Designing a minibinder against 3-oxoacyl-ACP reductase

The target is 3-oxoacyl-ACP reductase from Pseudomonadota.

Target sequence: MVGSTGNPGQSNYCAAKAGVIGFSKALAKEVASRGITVNVVAPGFIATDMTDVLTDEQKAGILSNVPAGHLGEAKDIAKAVAFLASGDASYITGTTLHVNGGLYMS

Starting binder sequence: GSILKLIAKALKNAPGVKAAAAAKNPEEVEKAAEKLAVVEKPLIVMRDKKDPDIAAVIVSIDDEDVAEVYDELRKLLKQ

Backbone model:
Amino acid sequence: MVGSTGNPGQSNYCAAKAGVIGFSKALAKEVASRGITVNVVAPGFIATDMTDVLTDEQKAGILSNVPAGHLGEAKDIAKAVAFLASGDASYITGTTLHVNGGLYMS
Amino acid sequence: GSILKLIAKALKNAPGVKAAAAAKNPEEVEKAAEKLAVVEKPLIVMRDKKDPDIAAVIVSIDDEDVAEVYDELRKLLKQ
């Protein structure tokens, strides 16, 4: 993982997700026979009020590792969650949906 | 008896759970997810296709507390 290089921001990103991902897989196995699905949406960098005041240069620095070239929006995460919560996702369990503009690929 | 309601109540009071929402319909799912998305932490999404009242439970858990939260949920589910 990129976080293994000692970059604190990327290390925290990878480490925080690993525990939750393991949790979700274990729980998904425990409850699948009950018809319950358990999945994770793992966000990347999301636009906030704080990022709205940044210059284009400042945003370019944040986005240097985001192939999509822009911050995500809270609604991008919301749509992914809604899909996983829908009947269209009934056979999807134990997975992680990375919604990050290409920041991290697994 | 909804298993998801039981899980949501347990998570609401559990140490290390940053946020938990039991959304009743797709609109509430999107609103809850949008509110939680700005924290930039993983969101666990649980759905029970048999539950007529709860569309999803959405939860964020601190990584240092994940093991303890999991143990509590396993105890609940074995009842």
């Amino acid at each position: 993982m990129v976080g293994s290089t000692g970059n604190p921001g990327q290390s925290n990103y990878c480490a925080a997700k690993a525990g939750v991902i393991g949790f979700s897989k274990a729980l998904a196995k425990e409850v699948a026979s009950r018809g319950i699905t358990v999945n994770v949406v793992a966000p990347g960098f999301i636009a906030t009020d704080m990022t709205d005041v940044l210059t284009d240069e400042q945003k370019a620095g944040i986005l240097s590792n985001v192939p999509a070239g822009h911050l995500g929006e809270a609604k991008d995460i919301a749509k992914a969650v809604a899909f996983l919560a829908s009947g269209d996702a009934s056979y999807i369990t134990g997975t992680t949906l990375h919604v990050n503009g290409g920041l991290y690929m697994s | 008896g909804s298993i998801l309601k039981l899980i949501a109540k347990a998570l609401k009071n559990a140490p290390g759970v940053k946020a938990a929402a039991a959304a009743k319909n797709p609109e509430e799912v999107e609103k809850a997810a949008e509110k939680l998305a700005v924290v930039e932490k993983p969101l666990i999404v649980m759905r029970d296709k048999k539950d007529p009242d709860i569309a999803a439970v959405i939860v964020s858990i601190d990584d240092e507390d994940v093991a303890e939260v999991y143990d509590e949920l396993r105890k609940l589910l074995k009842q």

All structures and binding outcomes here are computed predictions, and none has been measured in an experiment.

We begin with L6E and K41T. In this variant, the predicted interaction with the target is about the same as in the starting design. Binder position 6, in the first helix, has no steady target contact as either leucine or glutamate. Position 41 lies in a loop, where lysine only grazes the target's Val41 and Pro43, and threonine grazes these and Lys17. Both positions appear too peripheral to matter much. The starting design remains the current lead.

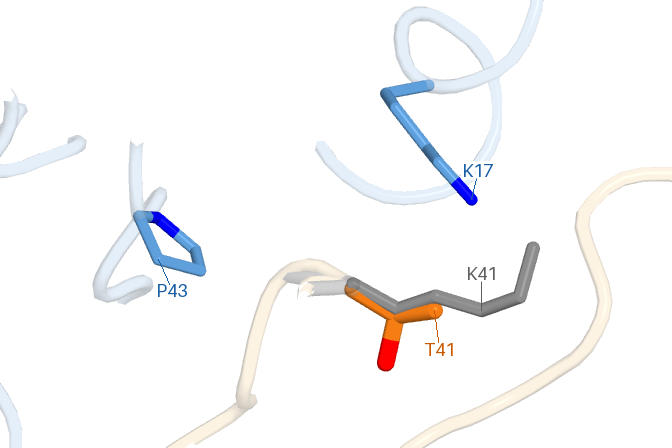
K41T near the target's Lys17 and Pro43, with the old side chain in gray, the new one in orange and target residues in blue. Throughout, dashed lines are the polar contacts of just the one model drawn; the text counts only contacts that most of the models share.

The next step, A37W with D63W, makes predicted binding weaker. The binder's Ala37 sits in a loop against the target's Ala74 and Ile77, and tryptophan extends that contact to Ile46 and Thr48. In the third helix, Trp63 adds the target's Val20 to the Ala16 contact that aspartate made. However, the binder's Glu40 loses its packing and hydrogen bond with target Ile46, and the binder's Val66 loses target Val20. The bulky rings seem to take over surfaces their neighbors were already using. Neither replacement is kept.

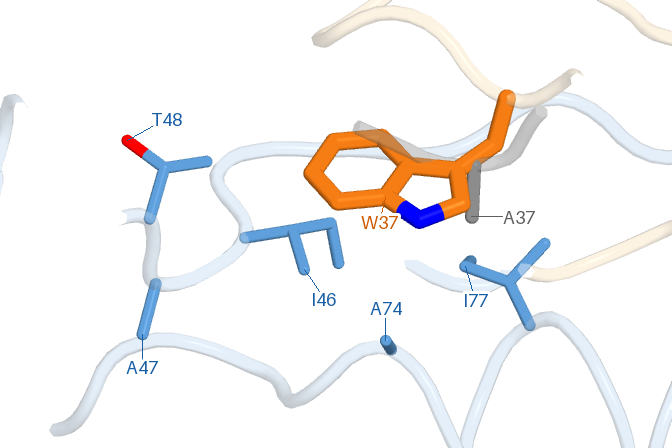
A37W with the target's Ile46, Thr48, Ala74 and Ile77.

For I44T with V66I, the short verdict on predicted binding is much worse. Before the change, Ile44 in the binder's second strand and Val66 in its third helix both rest on the target's Val20 and Phe23, and Val66 also meets Gly19. Afterward, the binder cannot be placed on the target with confidence, so there are no new contacts to read. Threonine may be too polar for this hydrophobic patch, or isoleucine may crowd it; the pair does not tell us which. Both are dropped.

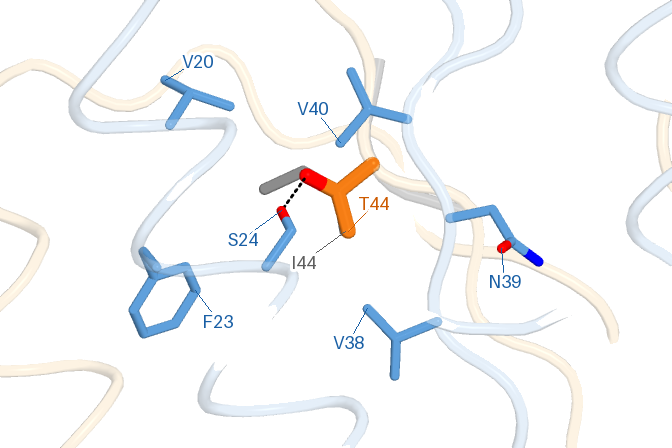
I44T with the target's Val20, Phe23, Ser24 and Val38 to Val40.

Following K49L and Y70R, the target is expected to be bound about as well as by the current lead. Binder loop position 49 keeps its backbone hydrogen bond with target Gly35, and leucine adds packing against Gly35 and Ser90. In the third helix, Tyr70 covered the target's Phe23, Ala26 and Leu27, whereas arginine touches only Phe23, and the binder's Leu73 picks up Leu27. Gains and losses may cancel, and the lead is unchanged.

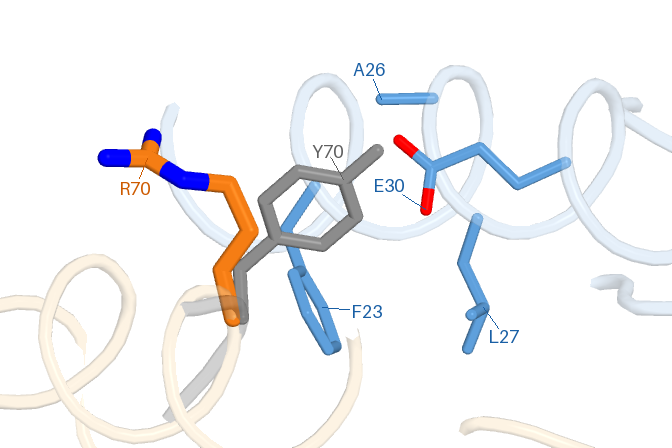
Y70R with the target's Phe23, Ala26, Leu27 and Glu30.

In the E40N variant, the modelled interaction is preserved. The binder's Glu40, in the loop before the second strand, lies against the target's Phe45 and Ile46 and hydrogen-bonds to the Ile46 backbone. The shorter asparagine still touches Ile46 and bonds to the backbone of Gly44 instead. This suggests that the negative charge is dispensable when another polar group can engage the target loop. With no gain, Glu40 stays.

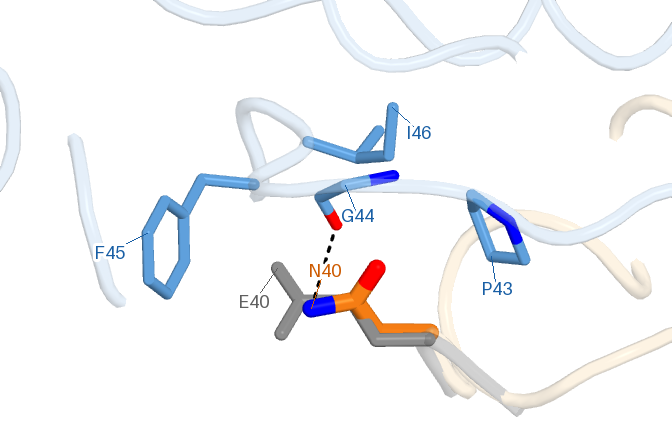
E40N beside the target loop from Pro43 to Ile46.

Y70F makes predicted binding stronger. The replacement removes only a hydroxyl group, but the ring's contacts move from the target's Phe23, Ala26 and Leu27 to Val20, Phe23, Ser24 and Leu27. The binder's Ala67 now reaches Phe23 and its Leu73 reaches Leu27, although its Ile44 lets go of Phe23. A plausible reading is that the ring settles more easily on this largely nonpolar helix face without a hydroxyl to accommodate. The Y70F design becomes the current lead.

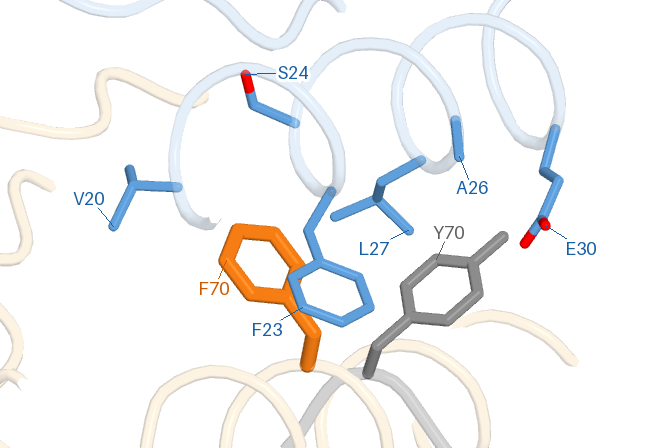
Y70F with the target's Val20, Phe23, Ser24, Ala26 and Leu27.

Summed up in a word, the prediction for D63Q with L73K is worse. Both positions are in the binder's third helix. Glutamine at 63 touches target Ala16 just as aspartate did, but Lys73 has no steady contact where leucine met target Leu27. The binder's Phe70 also loses target Ser24. The missing hydrophobic contact at 73 is the likelier cause, though this step does not isolate it. We keep the Y70F lead.

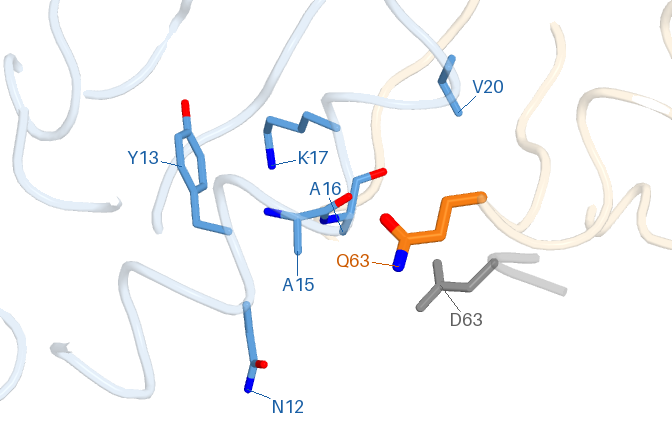
D63Q near the target's Tyr13, Ala16, Lys17 and Val20.

After L73W and K78E, the target is predicted to be bound less well than by the current lead. Tryptophan keeps leucine's contact with target Leu27 and adds Phe23. Near the end of the same binder helix, Lys78 only brushed target Arg34, and glutamate makes no steady contact despite its complementary charge. These contacts do not explain the decline, which could come from either replacement. Neither is carried forward.

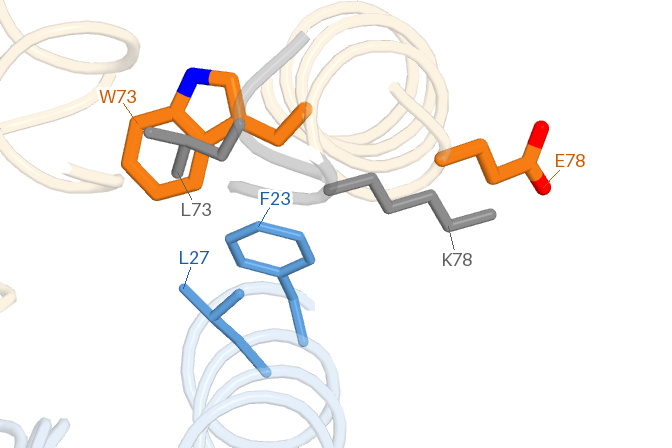
The L73W and K78E variant, with the target's Phe23 and Leu27.

In the variant with V29A and L77Q, the computed interaction is weakened. Val29, in the binder's second helix, fits against the target's Val81, Ala82 and Ala85, while the smaller alanine scarcely reaches Val81 and Ala85. In the third helix, Gln77 retains the backbone hydrogen bond to target Arg34 but loses leucine's packing on Leu27 and Val31. Each replacement gives up nonpolar contact, so either or both could be responsible. The lead stands.

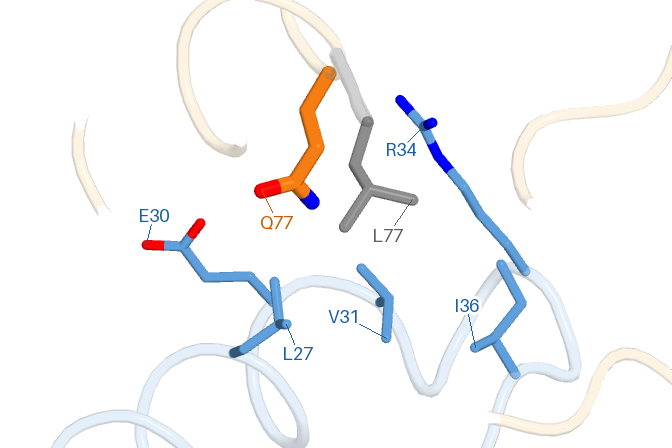
L77Q with the target's Leu27, Glu30, Val31, Arg34 and Ile36.

E40M makes predicted binding much weaker. Methionine still touches target Phe45, and its backbone bonds to target Tyr13, but glutamate's packing and hydrogen bond with Ile46 are gone. Compare asparagine, which was tolerated here and found another backbone partner. We can infer that this binder position benefits from a polar side chain able to hydrogen-bond with the target loop, something methionine does poorly. Glu40 is retained.

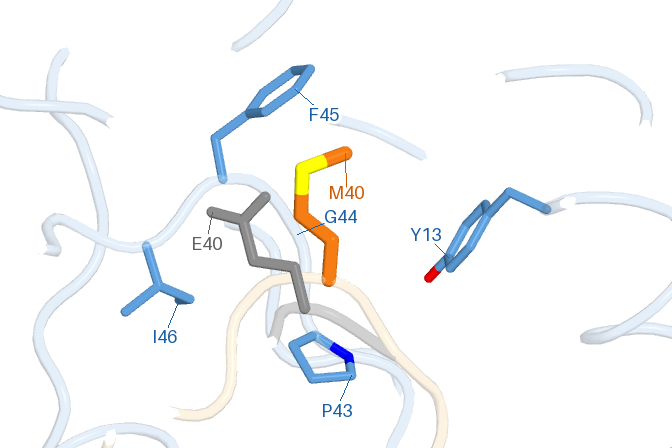
E40M with the target's Tyr13 and Pro43 to Ile46.

The one-word summary of the prediction for F70K is worse. Phenylalanine spanned the target's Val20, Phe23, Ser24 and Leu27, and lysine holds on to Phe23 alone. A flexible, charged chain is probably a poor substitute for a nonpolar ring on this surface. Arginine looked neutral earlier, but it came with a second replacement and was compared with tyrosine, a less demanding standard. Phe70 stays in the lead.

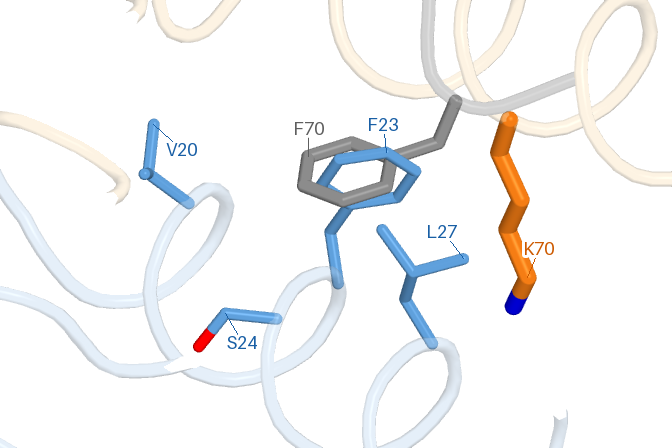
F70K with the target's Val20, Phe23, Ser24 and Leu27.

Following I58K, the target is expected to be bound far less well than by the current lead. Ile58, in the binder's third strand, rests on target Val81, whereas lysine finds no steady partner. The whole binder also shifts: its Val29 leaves the target's Val81, Ala82 and Ala85 for Ala78 and Lys79. Burying a charge is costly, which may be why the modelled complex rearranges. The replacement is discarded.

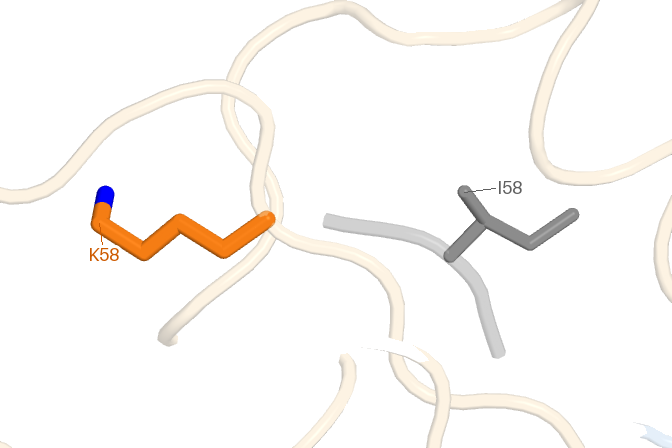
I58K, with the old binder laid onto the new pose and no target residue near enough to draw.

In the K49H variant, the predicted interaction is essentially preserved. The binder's backbone hydrogen bond with target Gly35 persists. Histidine trades lysine's packing on Gly35 for contact with Thr37 and Ser90, including a hydrogen bond to Thr37, while the binder's Arg47 loses its packing on target Ser86. As with leucine here, new side-chain contacts bring no evident gain, suggesting that this position works mainly through its backbone. The lead does not change.

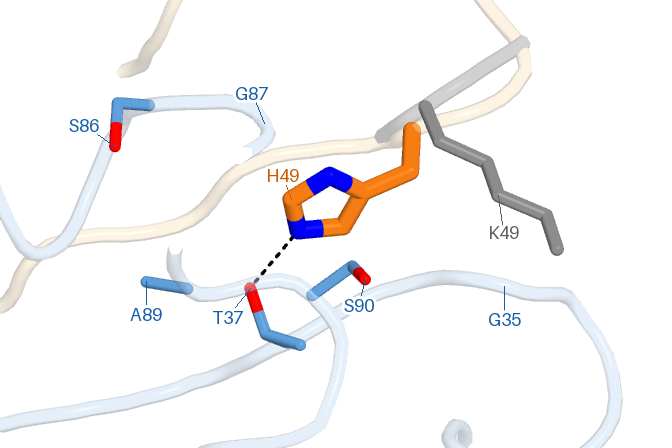
K49H with the target's Gly35, Thr37, Ser86 and Ser90.

E34A with F70L makes predicted binding stronger. In the binder's second helix, Glu34 lay against the target's Ala74, Lys75 and Ala78, and alanine only skims Ala74 and Ala78. Leu70 touches just Phe23, having given up the ring's contacts with Val20, Ser24 and Leu27. Both side chains touch less, so their own contacts do not explain the gain. Elsewhere, the binder's Glu30 gains target Ala78 and its Val39 gains target Phe45 and Ile46, while its Glu40 loses the hydrogen bond to Ile46. Smaller side chains may let the binder seat differently, but we cannot credit either alone. This design becomes the current lead.

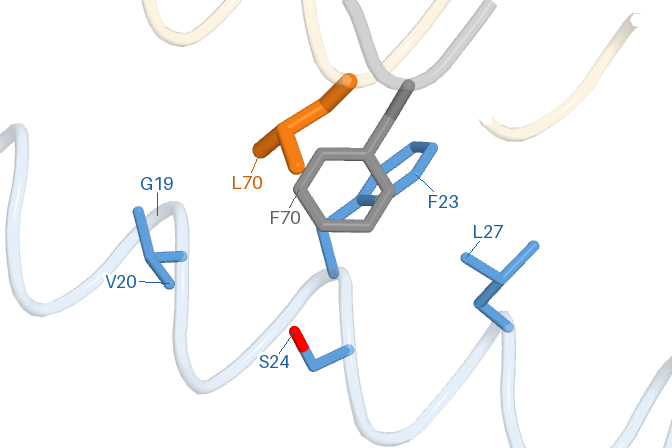
F70L with the target's Gly19, Val20, Phe23, Ser24 and Leu27.

For G1Q with I3L, the prediction in a word is worse. The binder's first residue has no steady target contact in either form. In the first helix, Ile3 hardly reached target Ile36, while leucine packs against both Arg34 and Ile36. Farther away, the contacts just gained by the binder's Glu30 and Val39 disappear, and its Glu40 returns to target Ile46. A local gain may thus have cost the better overall seating. Both replacements are set aside.

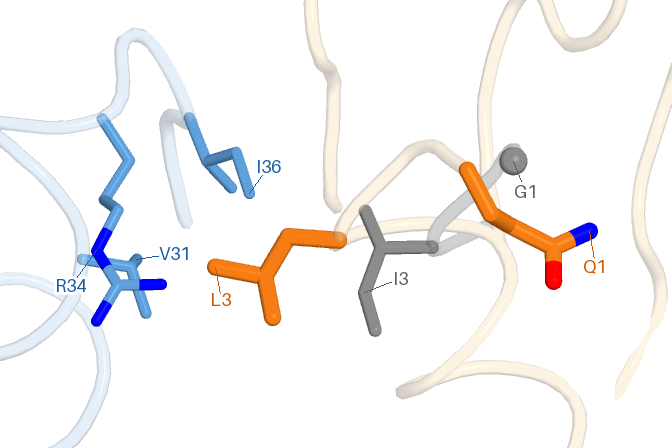
I3L and G1Q, with the target's Val31, Arg34 and Ile36.

Following E40M, now made on the newer lead, the target is predicted to be bound less well. Here the binder's Glu40 packs against the target's Tyr13, Gly44 and Phe45, and its backbone hydrogen-bonds with Tyr13 and Gly44. Methionine loses all of this and touches only Ile46. Since the lost bonds involve the binder's backbone, the polar side chain may also help by holding its own loop in position. Glu40 stays.

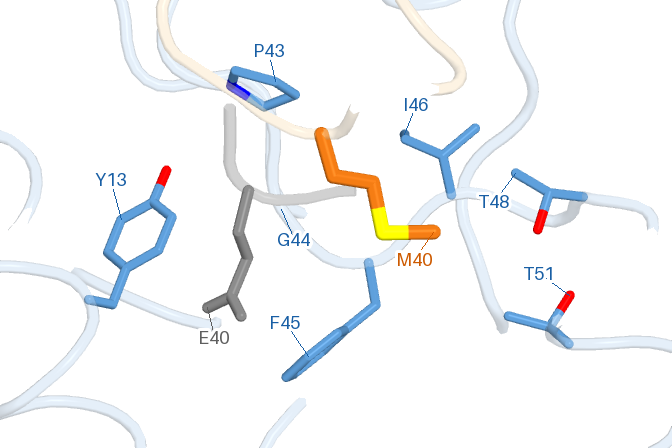
E40M with the target's Tyr13, Pro43 to Ile46, Thr48 and Thr51.

The best design overall is therefore the lead carrying E34A and, by way of phenylalanine, Y70L. It is predicted to bind better than the starting design, with a confidently modelled interface.

Final binder sequence: GSILKLIAKALKNAPGVKAAAAAKNPEEVEKAAAKLAVVEKPLIVMRDKKDPDIAAVIVSIDDEDVAEVLDELRKLLKQ

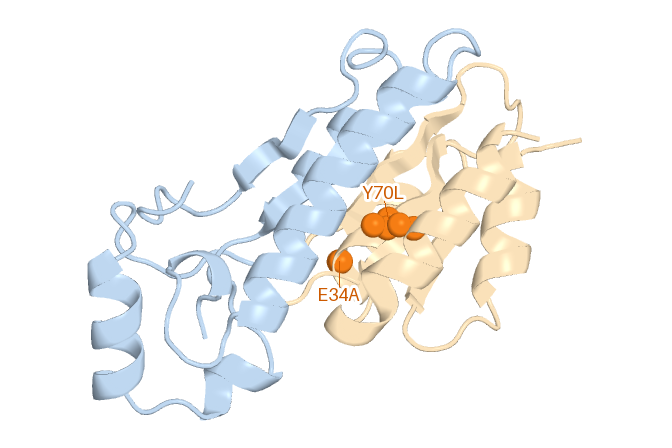
The final complex, with the target in pale blue, the binder in pale orange and the side chains that differ from the start as orange spheres.

What does this target want? The predictions favor a binder strand paired with its own, with the backbones of binder Leu43, Val45, Arg47 and Lys49 bonding to target Val41, Asn39, Thr37 and Gly35. Hydrophobic packing flanks this pairing. On one side, binder Val29, Ala33, Val45 and Ile58 gather around target Val81, and the predictions strongly favor keeping charge out of position 58. On the other, binder Ile44, Val66, Leu70, Leu73 and Leu77 cover target Val20, Phe23 and Leu27, with binder Arg74 forming a salt bridge to target Glu30. Position 70 does best with a nonpolar side chain, phenylalanine or, together with Ala34, leucine.

At binder position 40, the predictions favor a polar residue, glutamate or asparagine, over methionine, while positions 6, 41 and 49 appear tolerant. They disfavor the variants that shrink or add polarity to the hydrophobic patches, and those that bring in tryptophan at 37, 63 or 73, although most of that evidence comes from paired replacements. Throughout, the seating of the whole binder seems to matter more than how much any one side chain touches.